An exposed β-strand poses a particular chemical problem. Its backbone amides and carbonyls can already hydrogen-bond with water, so a binder has to replace those partners while accommodating a mixture of greasy and charged side chains. The site here offered two such stretches of strand on CcmA, an alphaproteobacterial protein involved in cell shape determination.

Target sequence: MFKNSESNGADSVNVSVIDDQMRITGTVVSDGDVILAGQLDGQIICNKLTVEDGAILNGSIETGEVVISGTVTGDVVSINAQIEASGHFEGDLKCIGIEVEAGAHVVAKFKKAPAKILKAAAKLETEAD

Starting minibinder, 87 residues: SSRRRIEIELAPGLYIYIDMDEDRRRIRIEIRSEEYPGPLLRIEEPLGSPSVKIEYEYEDENGRERVLVLENFSEEGIDELERRLRQ

The binder's fourth strand paired with target residues I98 to A102, and its fifth with V106 to F110. All structures and binding changes described here were computed by a prediction model, and none was measured. Each variant was made from, and compared with, the best design so far, called the parent sequence.

## E45R

With E45R on the binder, predicted affinity decreased sharply. E45, on the fourth strand, had only grazed the target from V100 to A104. The variant could not be placed reliably on the target, so there were no new contacts to explain the loss.

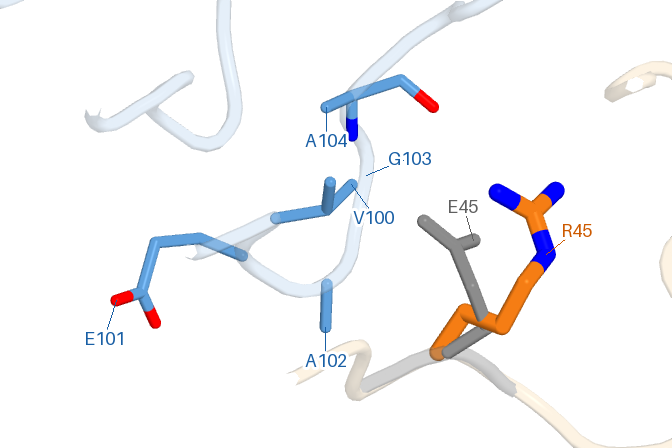
E45R overlaid on the parent's pose, with the old side chain gray, the new one orange and target residues V100 to A104 blue. Dashes in these pictures mark polar contacts in a single prediction; the description keeps to bonds found in a majority of the models.

## E44Y

The neighboring change E44Y was predicted to weaken binding. E44 had made backbone hydrogen bonds with target V100 and A102. Tyrosine lay against E99, E101 and A102 but lost the bond to A102, suggesting that the extra packing did not repay the shorter strand pairing.

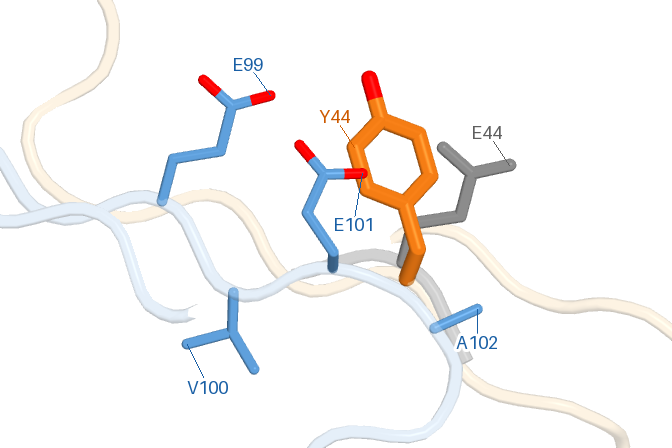
E44Y beside target E99, V100, E101 and A102.

## E45P

Carrying E45P, the binder was expected to attach far less firmly. The glutamate's glancing contacts gave way to no stable contact, while binder S51 and V52 stopped packing against target H105 and V106. Proline lacks an amide hydrogen and restricts the backbone, so it may have distorted the strand.

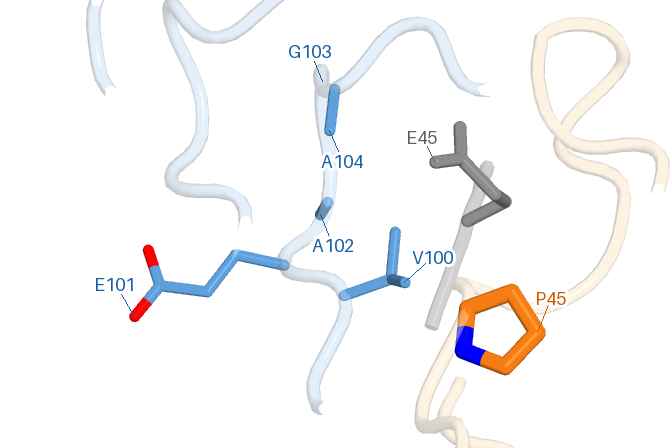
E45P with target residues V100 to A104.

## I54R

With I54R introduced on the fifth strand, modelled affinity fell. Isoleucine had rested against target V106. Arginine kept that contact, hydrogen-bonded to the V106 backbone and reached F110, but binder S51 lost its hold on target A104, H105 and V106. Fitting a long, charged side chain among hydrophobic ones probably disturbed the adjoining loop.

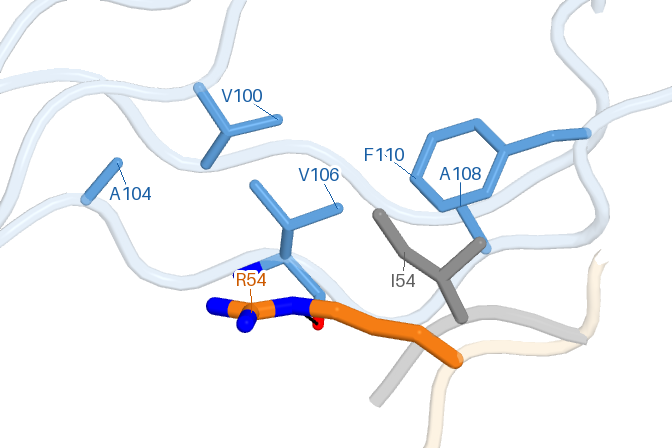
I54R among target V100, A104, V106, A108 and F110.

## E44W

Against the parent sequence, the predicted binding of E44W was judged worse. Tryptophan leaned on target E99, but the backbone bonds to V100 and A102 disappeared. As with tyrosine, an aromatic ring here seemed to come at the expense of strand pairing.

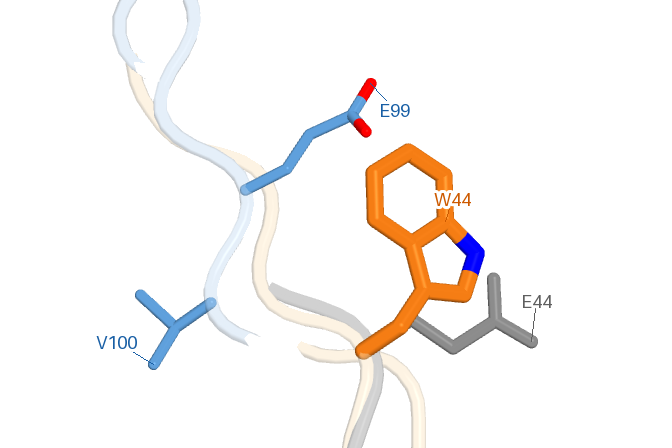
E44W near target E99 and V100, with the old binder overlaid on the new pose.

## I43Q

The computed effect of I43Q was unfavorable. Both side chains touched target V100 from the fourth strand, so the contacts alone did not explain it. A polar amide was plausibly a poorer partner for valine than isoleucine's hydrocarbon.

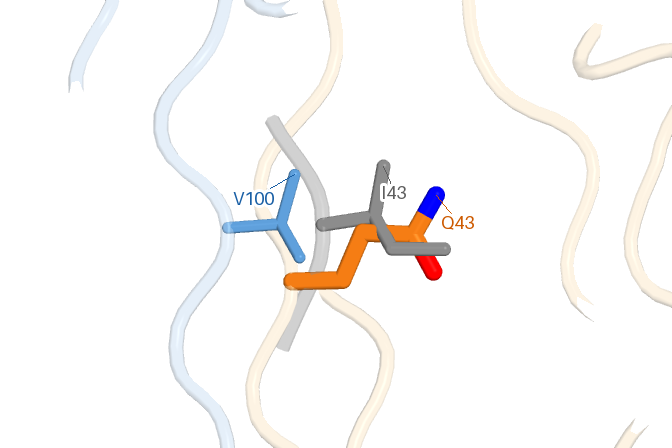
I43Q next to target V100.

## Y56D

Variant Y56D showed a large decrease in predicted affinity. The fifth-strand tyrosine had packed against target F110, which aspartate hardly reached. The likely cost was twofold: an aromatic contact removed, and a charge placed near a nonpolar ring.

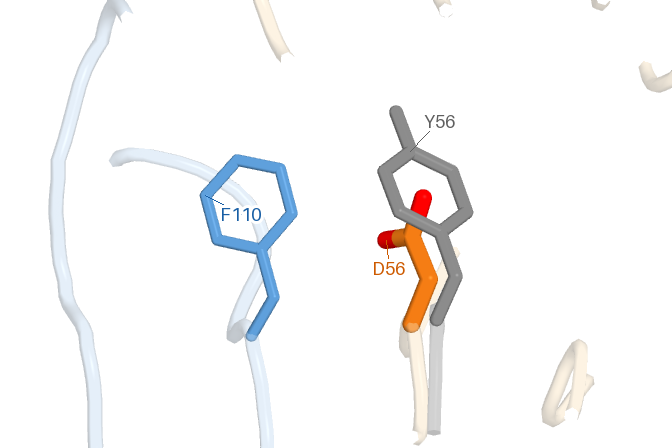
Y56D and target F110.

## K53M

K53M was predicted to leave binding about unchanged. Lysine and methionine made the same backbone hydrogen bonds with target V106 and A108. This fifth-strand position appeared to work through its main chain, with little need for a positive charge.

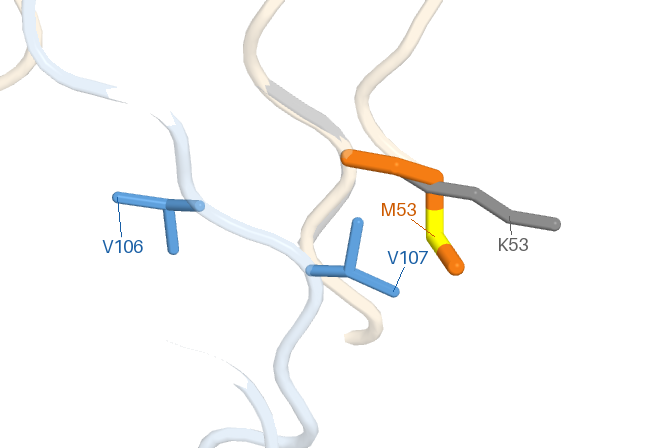
K53M alongside target V106 and V107.

## E45Q

With E45Q, the binder was expected to attach more firmly. Where glutamate had only brushed the target, glutamine hydrogen-bonded to the backbone of E101, although binder S51 lost its bond to target A104. Glutamine keeps glutamate's shape but is neutral and can donate a hydrogen bond, which probably suited this acidic stretch. E45Q joined the parent sequence.

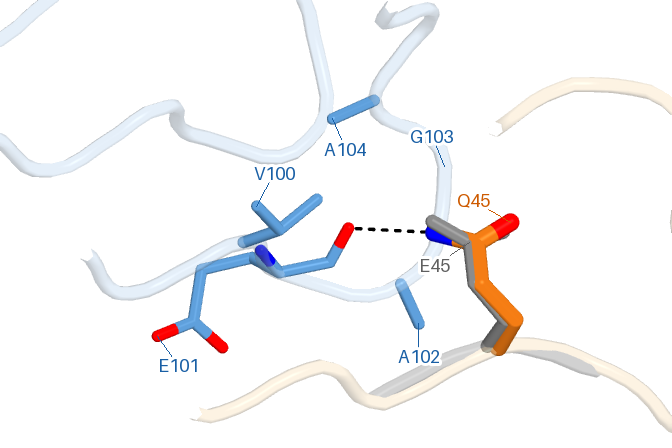
E45Q with target V100, E101, A102, G103 and A104.

## L40F

Once L40F was introduced, modelled affinity rose. Phenylalanine kept leucine's backbone pairing with target I98, added pairing with I96 and lay over G97 and E99. Elsewhere, binder Y36 and P37 met target E125 and L118, and binder S51 regained its bond to A104. Glycine leaves a strand's surface open, so a flat ring may have fitted well at this end of the fourth strand. L40F was carried forward with E45Q.

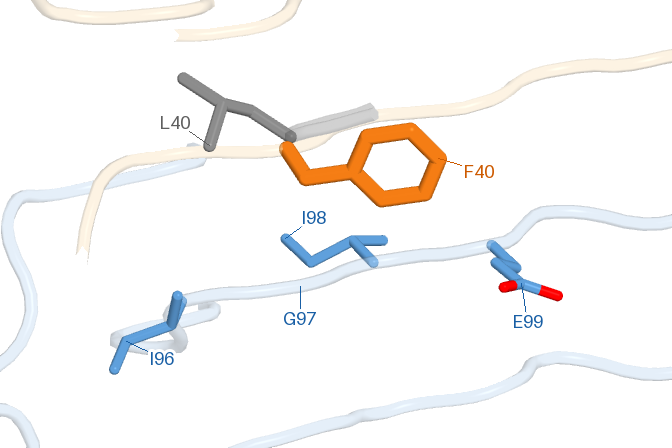
L40F beside target residues I96 to E99.

## K53W

Compared with the updated parent sequence, K53W was judged worse in predicted binding. Tryptophan preserved the backbone bonds to target V106 and A108 and added packing against V107, while binder P37 lost target L118. That distant loss was an uncertain explanation, but the added bulk brought no net benefit.

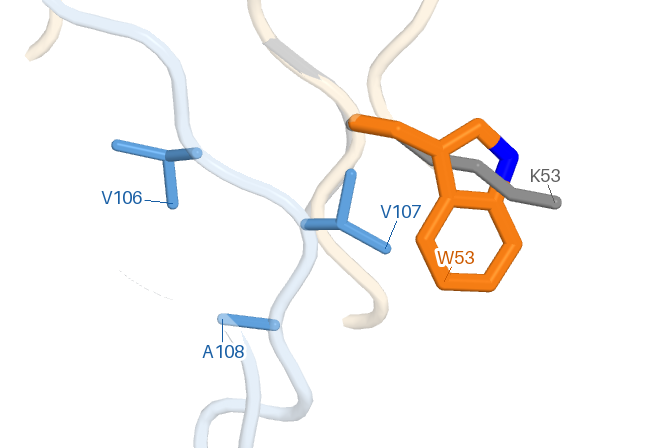
K53W with target V106, V107 and A108.

## L41M

The computed effect of L41M was roughly neutral. From the fourth strand, leucine had touched both target I98 and F110, whereas methionine retained only F110. Another flexible hydrophobic residue was apparently adequate, but the parent sequence kept leucine.

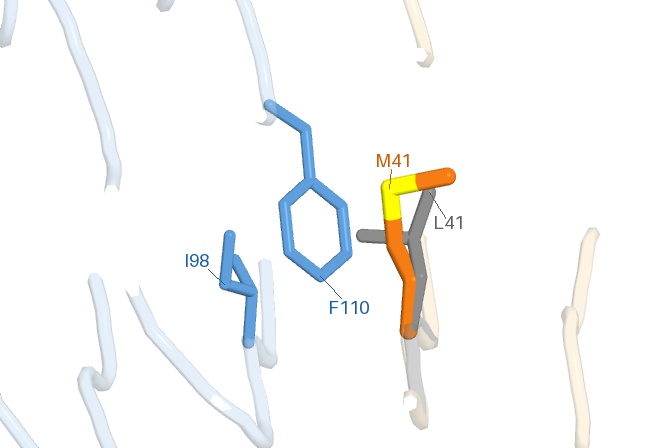
L41M with target I98 and F110.

## P37F

For the loop variant P37F, predicted affinity decreased steeply. Proline's contact with target L118 was replaced by phenylalanine's with E125. Binder Y36 lost E125, and binder F40 lost both its pairing with target I96 and its packing on G97. Proline may have held the loop in a shape that supported these neighbors.

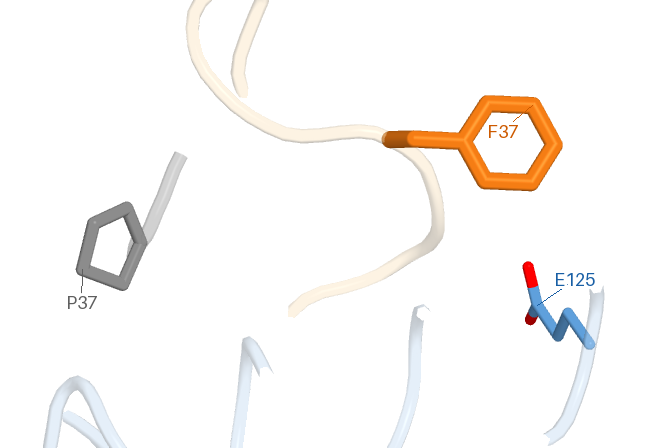
P37F near target E125, with the old binder overlaid on the new pose.

## R42P

R42P was predicted to weaken binding greatly. In the middle of the fourth strand, arginine had formed backbone bonds with target I98 and V100 and a salt bridge with E99. No trustworthy bound arrangement emerged for the variant. Proline cannot donate a backbone hydrogen bond, so it probably broke the pairing.

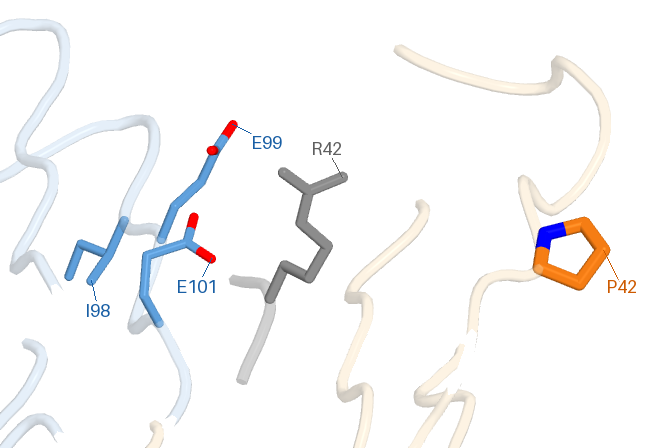
R42P overlaid on the parent's pose, with target I98, E99 and E101.

## Q45V

Carrying Q45V, the binder was expected to hold less firmly. Valine packed against target V100 in place of glutamine's bond to the E101 backbone, and the binder shifted. Its R42 took over pairing with target I96 from F40 and formed a salt bridge with E125. Binder F40 met target K112, while binder Y36 and P37 lost their contacts. Glutamine's hydrogen bond may have helped to keep the strands aligned.

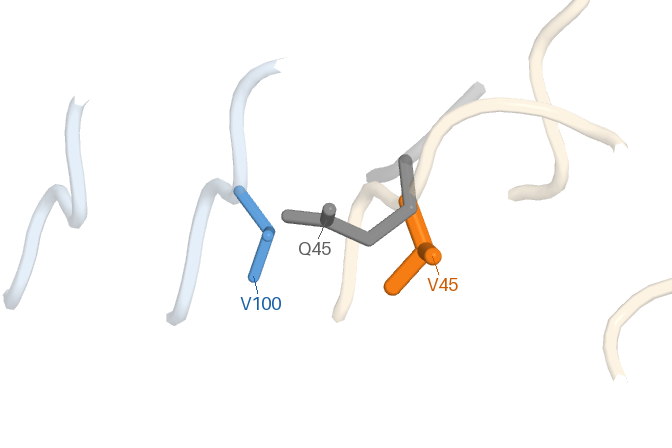
Q45V near target V100, with the old binder overlaid on the new pose.

## E57Y

With E57Y on the fifth strand, computed affinity rose. Tyrosine retained glutamate's backbone pairing with target F110 and its contact with K111, and added K109. The ring probably benefited from lying along the hydrocarbon stems of these lysines. Binder F40 gained target F110 but lost its backbone bond to I96, and binder Y36 and P37 left target E125 and L118. E57Y entered the parent sequence.

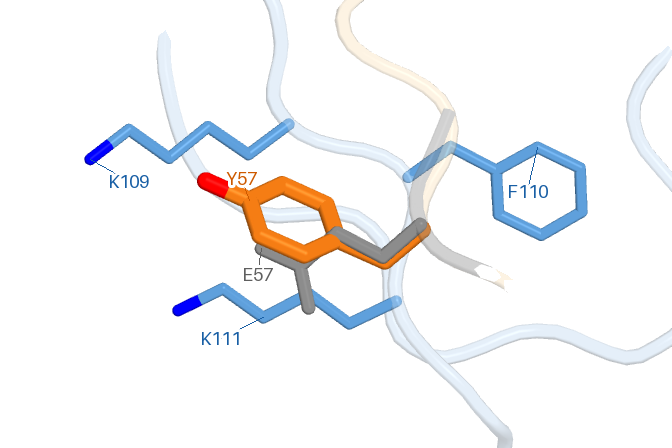
E57Y with target K109, F110 and K111.

## K53R

The predicted binding of K53R was judged about equivalent to that of the parent sequence. Pairing with target V106 and A108 persisted, while binder S51 traded a hydrogen bond to the target's A104 backbone for one to H105. Like methionine, arginine seemed an acceptable flexible substitute, and lysine stayed.

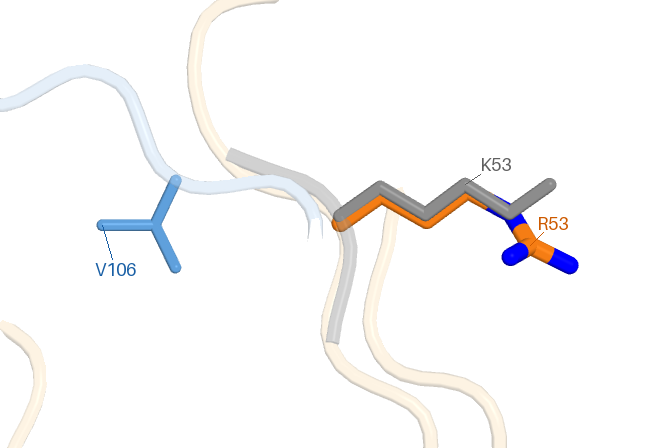
K53R beside target V106.

## The resulting design

The best design combined L40F, E45Q and E57Y. It was predicted to bind far better than the starting design, and its interface was modelled with confidence.

Final sequence: SSRRRIEIELAPGLYIYIDMDEDRRRIRIEIRSEEYPGPFLRIEQPLGSPSVKIEYYYEDENGRERVLVLENFSEEGIDELERRLRQ

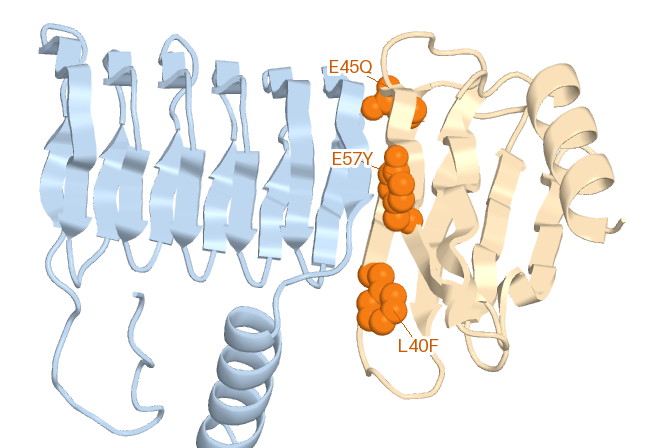
The final complex, with the target pale blue, the binder pale orange and the side chains changed by L40F, E45Q and E57Y as orange spheres.

The predictions favored a binder that kept its backbone paired along both target strands: positions 40, 42 and 44 with target I98, V100 and A102, and positions 51, 53, 55 and 57 with V106, A108 and F110. They also favored hydrophobic support, with leucine or methionine at 41, isoleucine at 43 and 54 against target V100 and V106, and tyrosine at 56 against F110.

Aromatic rings were preferred at binder positions 40 and 57, and a neutral hydrogen-bond donor, glutamine, at 45, where arginine and valine fared poorly. Position 53 tolerated long, flexible side chains. The changes to avoid were proline within the fourth strand, polar or charged replacements at 43, 54 and 56, and bulky rings at 44, at 53 or in place of the loop's P37.